A nanobody against the divalent-cation tolerance protein CutA

A glutamate projected from a helix of the target, its charged side chain set between two valines in the sequence. It lay in the site that a nanobody (VHH) was designed to recognize on the divalent-cation tolerance protein CutA from the Microgenomates group. All structures and binding outcomes described here were predicted by computer, and none was measured.

The target sequence was: MITGRRSVTMYYQVFVSAENQTQANDIVEVIVGKKLASGGMITHGPSRFWWKGKIASVDYYNISLFTIEKKYRDLENEVRRISPEEVSMIWRIPLDANPEFFKWIDQSLA

The starting binder was: QVQLVETGGGLVQPGGSLRLSCTASGFTFSYYRMNWVRQAPGKGLEWLSGISIFLGTTYYADSVKGRFTISRDNAKNTLYLQMNSLQPDDTAVYFCARMDYVKGRRIFDYWGQGTQVTVSS

Here is the predicted structure of the unmutated complex.
């Protein structure tokens, strides 16, 4: 069912991988600076991945970003352009949050 | 057409000061980290200073730290370099350069034509 005469804004938390702190910082600076996301948080820690037939043991980085549907394709394209990774992990989940948080996202991306 | 145009160069006595400006057009200036780079006669390029996109964080080469100050005015699409305590070794062509990020590399993708600074008695 279409709700009224205007589109519903879809909000997302987007996750992006990085191999080290410098790479993560550079991604966040570009993505947030170009208003493709309202903000970004970096976490990292001991990680295990199947990689080319072996378990890789690495201190790996995860970037959490907040954005809206209409920004997502540009966000993904920009990450693919600037990231050096052979397989960049880029994914999103729907964000349901308090109204003040949504308002901040909207205002930051305007 | 991305354009960067430096101004403010000239002849100055040792110990003097100059303020360089770089006016940007053809792109969203506030979206890019901006830098100053110089080339002394017969020498290679020397990075001097950079300024971040949204926090205004400044970075300096050791050779100019404390004497040079980078700043930007996003409303005027202009980058500045205040140069104090100039010495003959500061004689060079000064360029402003836009930074981009491609496949994990930081690159200077667009440059101005440069402005000459000459420090001499």
């Amino acid at each position: 069912m279409i709700t009224g005469r205007r589109s519903v804004t879809m909000y997302y938390q987007v996750f992006v991988s990085a191999e080290n702190q410098t790479q993560a910082n550079d991604i966040v600076e570009v993505i947030v600076g170009k208003k493709l996301a309202s903000g970004g948080m970096i976490t990292h820690g001991p990680s295990r991945f199947w990689w080319k037939g072996k378990i890789a043991s690495v201190d790996y980085y995860n970037i959490s970003l907040f954005t809206i549907e209409k920004k997502y394709r540009d966000l993904e394209n920009e990450v693919r352009r600037i990231s050096p990774e052979e397989v960049s992990m880029i994914w999103r989940i729907p964000l349901d949050a308090n109204p003040e948080f949504f308002k901040w996202i909207d205002q930051s991306l305007a | 057409q991305v354009q960067l145009v430096e101004t403010g160069g000239g002849l100055v006595q040792p110990g003097g000061s100059l303020r360089l400006s770089c006016t940007a057009s053809g792109f969203t200036f506030s979206y890019y980290r901006m830098n100053w780079v110089r080339q002394a006669p017969g020498k290679g390029l020397e990075w001097l200073s950079g300024i971040s996109i949204f926090l205004g964080t400044t970075y300096y080469a050791d050779s100019v730290k404390g004497r040079f100050t980078i700043s930007r005015d996003n409303a005027k699409n202009t980058l500045y370099l205040q140069m104090n305590s100039l010495q003959p070794d500061d004689t060079a062509v000064y360029f402003c350069a836009r930074m981009d990020y491609v496949k994990g590399r930081r690159i200077f993708d667009y440059w101005g034509q440069g402005t000459q600074v000459t420090v001499s008695s």

Residues are numbered sequentially along each chain, not by an antibody scheme. In the starting model, the binder's CDR1 and CDR2 loops met the target helix around Glu29 and Lys34, while CDR3 spanned that helix and a second segment around Arg81. Each variant carried one change from the parent sequence, meaning the best design up to that point.

The first change, Tyr101Trp, replaced a CDR3 tyrosine that lay against target Asp26, Val30 and Ile82 and hydrogen-bonded to Glu29 and, through its backbone, to Arg81. The resulting complex was predicted to be about as tight as that of the parent sequence. Tryptophan kept the packing and the backbone bond but hydrogen-bonded to Asp26 instead of Glu29, which gained a salt bridge with binder Arg33. These exchanges apparently balanced.

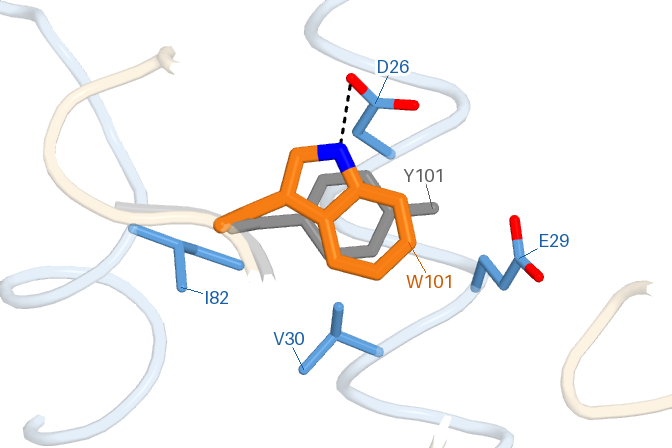
Tyr101Trp, with the old side chain in gray, the new one in orange, and target Asp26, Glu29, Val30 and Ile82 in blue. Only one of the repeated predictions is pictured each time, with dashes for its possible hydrogen bonds; the text goes by what most predictions agree on, which may be fewer bonds.

Tyr101Lys put a flexible, charged side chain in place of the same ring. The change was predicted to hurt binding severely. The binder could not be placed reliably, so its contacts were unknown, but burying a charge beside target Val30 and Ile82 would plausibly be costly.

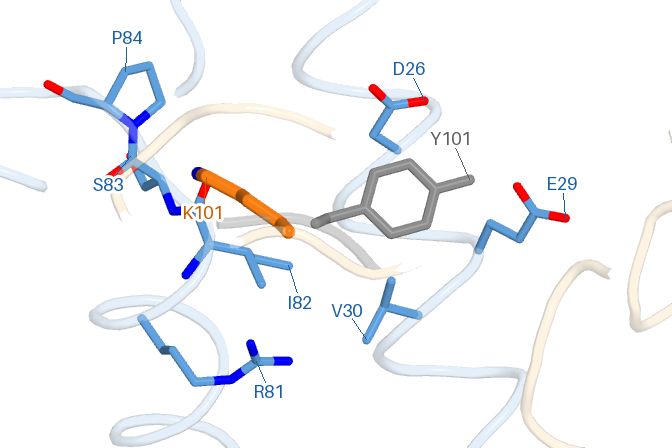
Tyr101Lys laid onto the pose of the parent sequence, near target Asp26, Glu29, Val30, Arg81 and Ile82.

In CDR1, Tyr31Gln replaced a ring that rested on target Lys34. With glutamine, the binder's predicted hold on the target loosened. No dependable structure emerged, although the result suggested that a flat ring covered the lysine's hydrocarbon stem better than an amide could.

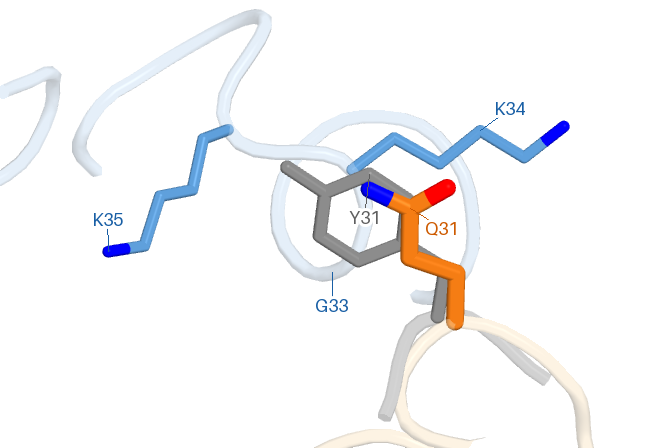
Tyr31Gln beside target Gly33, Lys34 and Lys35.

Lys103Leu altered a CDR3 lysine that hydrogen-bonded to the backbone of target Arg80 and paired its own backbone with those of Arg81 and Ile82. The complex was predicted to be looser than with the parent sequence. Its geometry was uncertain, but leucine has no side-chain donor to offer a backbone carbonyl, which may have mattered here.

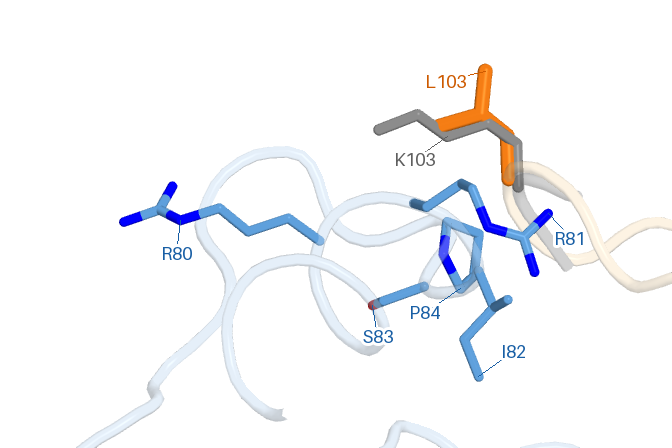
Lys103Leu along the target segment from Arg80 to Pro84.

Tyr101Leu substituted an aliphatic side chain for the tyrosine that touched target Asp26, Val30 and Ile82 and bonded to Glu29. The change was predicted to help binding, and this variant became the parent sequence. Leucine kept the packing and the backbone bond to target Arg81 while giving up the bond to Glu29. Taken with tryptophan and lysine, this suggested that the position needed a nonpolar group and that a compact one fitted best.

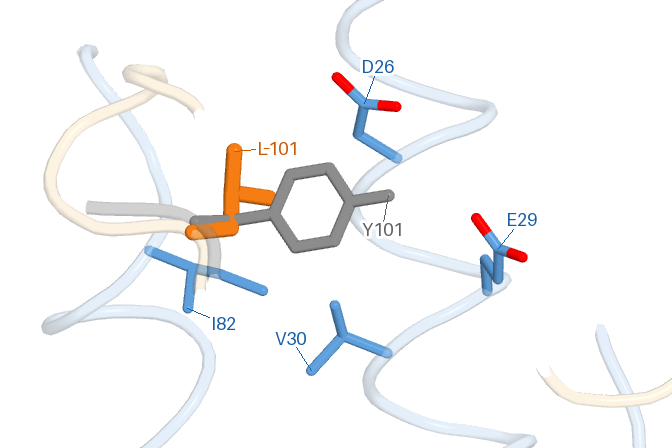
Tyr101Leu among target Asp26, Glu29, Val30 and Ile82.

Asp100Asn removed the charge from a CDR3 residue that formed a salt bridge with target Arg81. The modelled hold on the target weakened. Asparagine still hydrogen-bonded to the arginine, and because the two binder side chains are nearly the same shape, the missing charge was the likely cause.

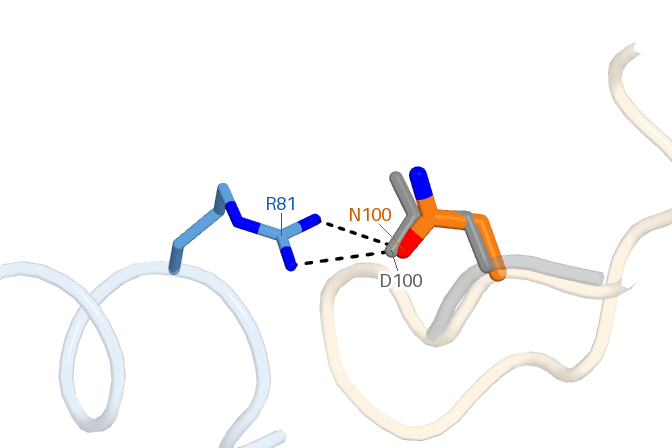
Asp100Asn opposite target Arg81.

In CDR2, Ser52Gln lengthened a side chain that only grazed target Glu29. The computed complex was about as stable as with the parent sequence. Glutamine settled against Glu29, binder Arg33 gained a salt bridge with target Asp26, and binder Leu101 lost contact with target Val30. The added contact seemed to bring no net benefit.

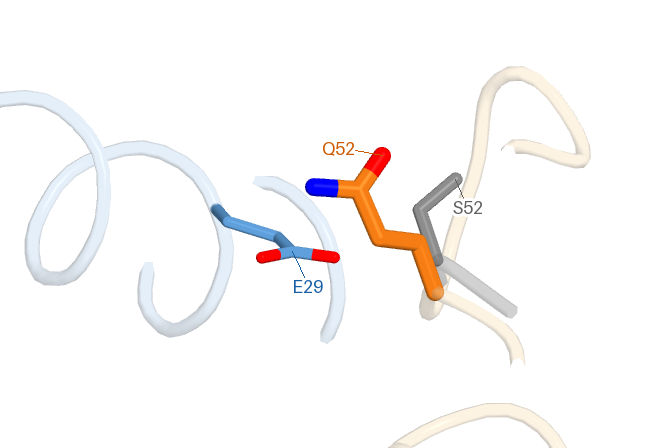
Ser52Gln next to target Glu29.

Tyr31Leu exchanged the ring lying on target Lys34 for a branched, nonpolar side chain. The change was predicted to impair binding. Leucine made only marginal contact with target Gly33 and Lys34. Elsewhere, binder Arg33 paired with target Asp26 and binder Ser52 hydrogen-bonded to target Glu29, while binder Leu101 left target Val30. Since glutamine had also fared poorly, the reach and flat face of the ring probably counted for more than hydrophobicity alone.

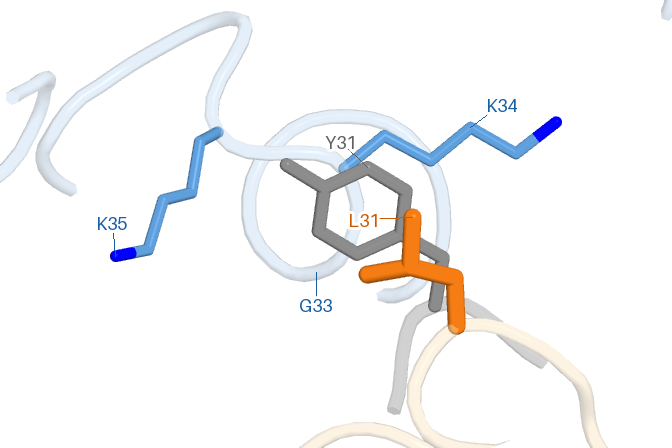
Tyr31Leu beside target Gly33, Lys34 and Lys35.

Phe54Lys replaced a CDR2 ring that, in the parent sequence, leaned on target Glu29 and Val32. With lysine, the predicted grip slackened. The new charge sat close to target Lys35, making repulsion a likely explanation. Binder Arg33 again paired with target Asp26, and binder Ile53 took over from Leu101 in touching target Val30.

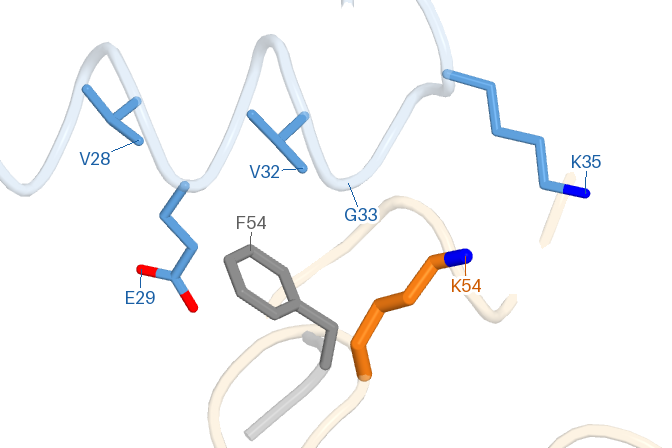
Phe54Lys with target Val28, Glu29, Val32, Gly33 and Lys35.

Phe54Ser cut the same ring back to a small, neutral side chain. The complex was expected to be about as tight as with the parent sequence. Serine merely brushed target Gly33, and binder Leu101 lost target Val30, but binder Tyr31 gained a hydrogen bond to the backbone of target Lys34 and binder Arg33 a salt bridge with target Asp26. Either the ring had contributed little or these gains offset its removal.

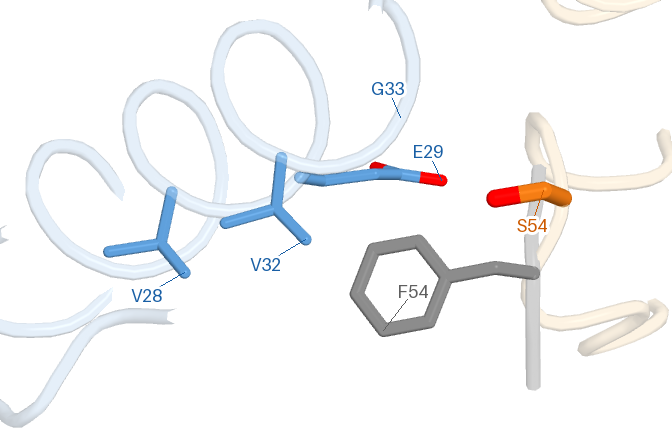
Phe54Ser with target Val28, Glu29, Val32 and Gly33.

Ile53Leu moved the branch point of a CDR2 residue that contacted target Glu29 and Gly33 and hydrogen-bonded to Glu29 through its backbone. The change was neutral for predicted binding. Leucine reproduced those contacts, although binder Leu101 slipped off target Val30. Either isomer seemed able to cover the open surface that a glycine leaves on a helix.

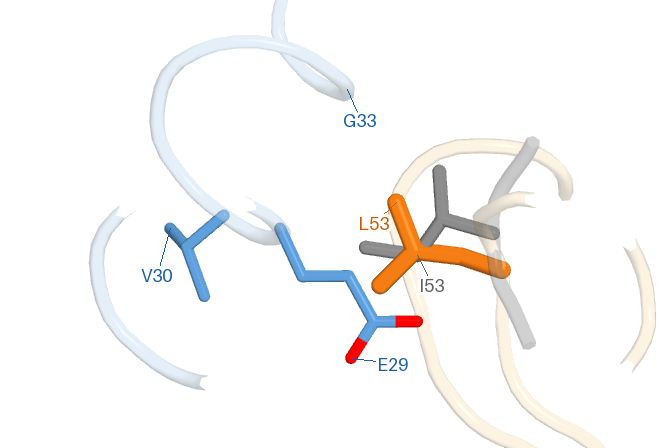
Ile53Leu against target Glu29, Val30 and Gly33.

Gly104Asn added a side chain where the CDR3 backbone hydrogen-bonded to the backbone of target Ile82. The binder's computed hold loosened. The bond survived, asparagine reached target Pro84, and binder Lys103 gained a bond to the backbone of target Ser83. Binder Arg33 also paired with target Asp26, while binder Leu101 lost target Val30. These contacts did not explain the result, though the loop may have needed a conformation that glycine adopts more easily.

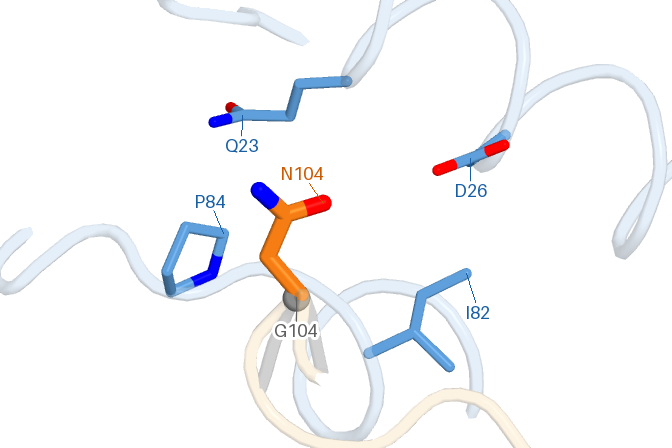
Gly104Asn near target Gln23, Asp26, Ile82 and Pro84.

Lys103Val placed a short, beta-branched residue where lysine had bonded to the target backbone from Arg80 to Ile82. The complex was predicted to be far looser than with the parent sequence. As with leucine at this position, no trustworthy arrangement was found. Both results pointed to a need for lysine's length or its charged tip.

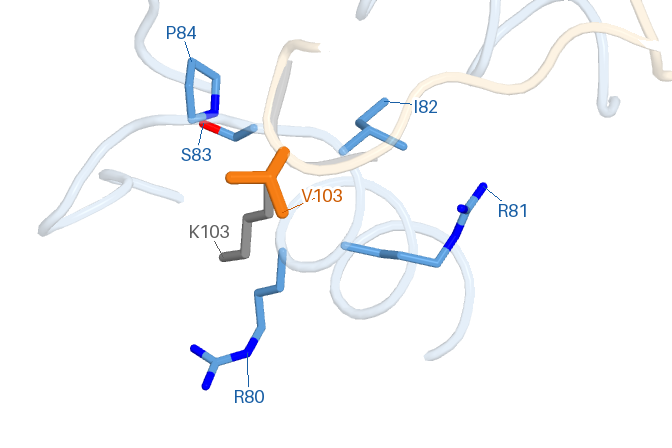
Lys103Val along the target segment from Arg80 to Pro84.

Ser52Lys introduced a positive charge where serine had scarcely reached target Glu29. The change made no appreciable difference to predicted binding. Lysine lay against the glutamate without forming a salt bridge. As with glutamine, the position seemed to have room for a long side chain but little use for it.

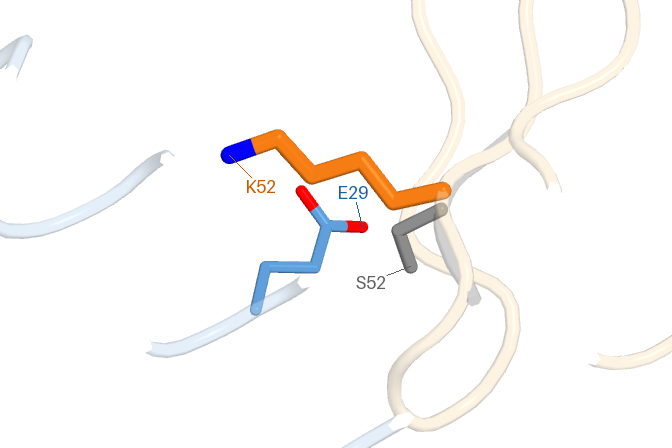
Ser52Lys next to target Glu29.

Arg106Trp replaced a CDR3 arginine that formed a salt bridge with target Asp26. With tryptophan, the predicted hold tightened greatly, and this variant, which retained Leu101, became the parent sequence. Tryptophan hydrogen-bonded to Asp26 and spread across target Asp26, Glu29 and Val30. Around it, binder Arg33 formed a salt bridge with target Asp26, binder Ile53 reached target Val30, and binder Tyr31 bonded to the backbone of target Lys34. The indole probably helped by covering more of the helix while still giving the aspartate a polar partner.

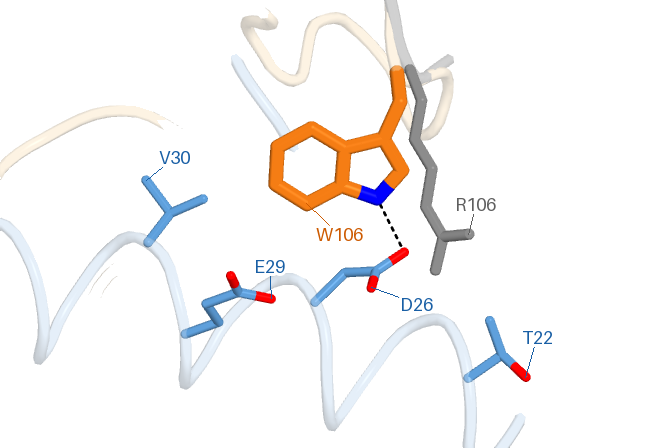
Arg106Trp with target Thr22, Asp26, Glu29 and Val30.

Val102Asp put an acid in place of a CDR3 valine that lightly touched target Arg81 and Ile82. The change was predicted to hurt binding badly. Aspartate skimmed Arg81 without forming a salt bridge, and binder Trp106 lost its contact with target Glu29. Such small shifts hardly accounted for so large an effect, which may have reflected the cost of an unpaired charge near the interface.

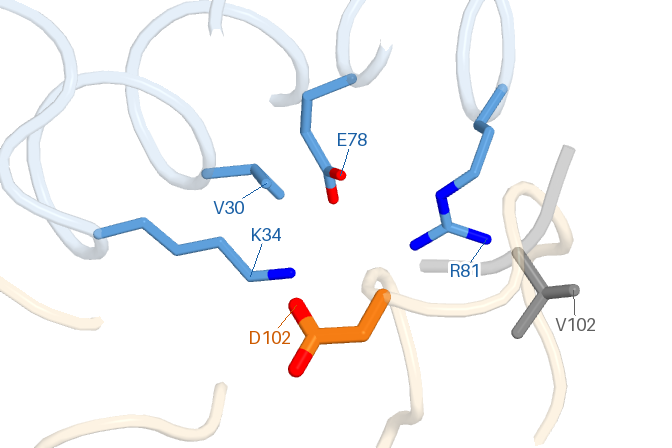
Val102Asp, with the earlier binder laid onto the new pose, near target Val30, Lys34, Glu78 and Arg81.

Trp106Lys restored a positive charge at the position where the indole covered target Asp26, Glu29 and Val30. The modelled complex was much looser than with the parent sequence. Lysine formed a salt bridge with Asp26 but did not replace the packing. Binder Tyr31 and Leu101 lost their hydrogen bonds to target Lys34 and Arg81, respectively, and binder Ile53 withdrew from target Val30. Arginine and lysine together implied that an ion pair here was worth much less than the ring's broad contact.

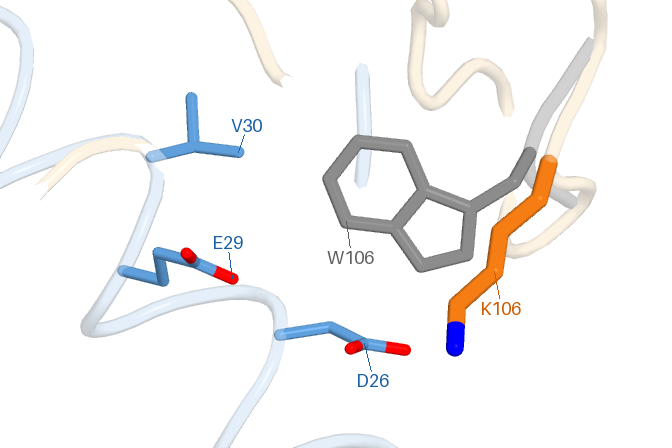
Trp106Lys with target Asp26, Glu29 and Val30.

Phe54Leu replaced the CDR2 ring, which by then touched target Glu29, Val32 and Gly33. The change was predicted to improve binding and was carried into the parent sequence. Leucine stayed against Glu29 and Val32 and added no new partner, so the contacts alone did not explain the gain. It may have fitted the helix more comfortably than phenylalanine while supplying nonpolar contact that serine lacked.

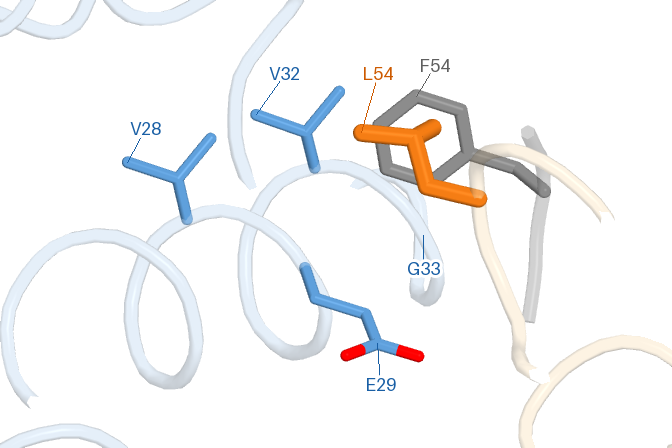
Phe54Leu with target Val28, Glu29, Val32 and Gly33.

Tyr31Trp enlarged the CDR1 ring that lay over target Gly33 and Lys34 and hydrogen-bonded to the lysine's backbone. The predicted hold was essentially unchanged, and tyrosine was retained. Tryptophan still rested on Lys34, though the hydrogen bond was gone and neither it nor binder Ile53 lay against target Gly33. An aromatic face on the lysine therefore seemed to be the main requirement.

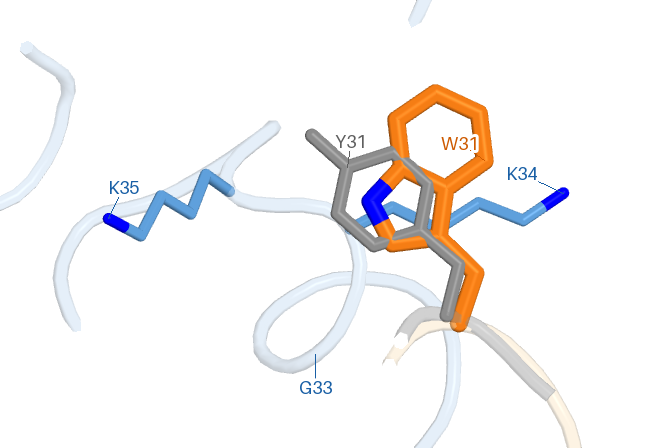
Tyr31Trp beside target Gly33, Lys34 and Lys35.

The best design of the series combined Phe54Leu, Tyr101Leu and Arg106Trp. It was predicted to bind far better than the starting binder, and its interface was modelled with confidence.

Its sequence was: QVQLVETGGGLVQPGGSLRLSCTASGFTFSYYRMNWVRQAPGKGLEWLSGISILLGTTYYADSVKGRFTISRDNAKNTLYLQMNSLQPDDTAVYFCARMDLVKGRWIFDYWGQGTQVTVSS

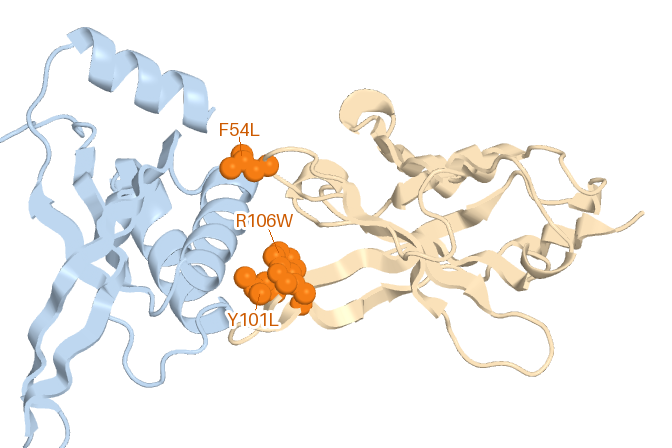
The whole final complex, with the target in pale blue, the binder in pale orange, and the side chains changed by Phe54Leu, Tyr101Leu and Arg106Trp as orange spheres.

Overall, the predictions favored a binder that covered the target helix from Asp26 to Lys34 with largely nonpolar side chains, despite the charges on that helix. On the binder, this meant tryptophan at 106 and leucine at 101 around target Val30, an aliphatic residue at 53, leucine at 54, and an aromatic ring at 31 against target Lys34. Binder Arg33 paired with target Asp26 and Glu29 in the final model, although no variant tested it directly, and binder position 52 was tolerant. Along the target segment from Arg80 to Ile82, the predictions favored polar recognition, with binder Asp100 supplying a salt bridge and Lys103 and Gly104 bonding to the target backbone. The binder residues they disfavored were lysine at 54, 101 or 106, aspartate at 102, asparagine at 100 or 104, leucine or valine at 103, and glutamine or leucine at 31.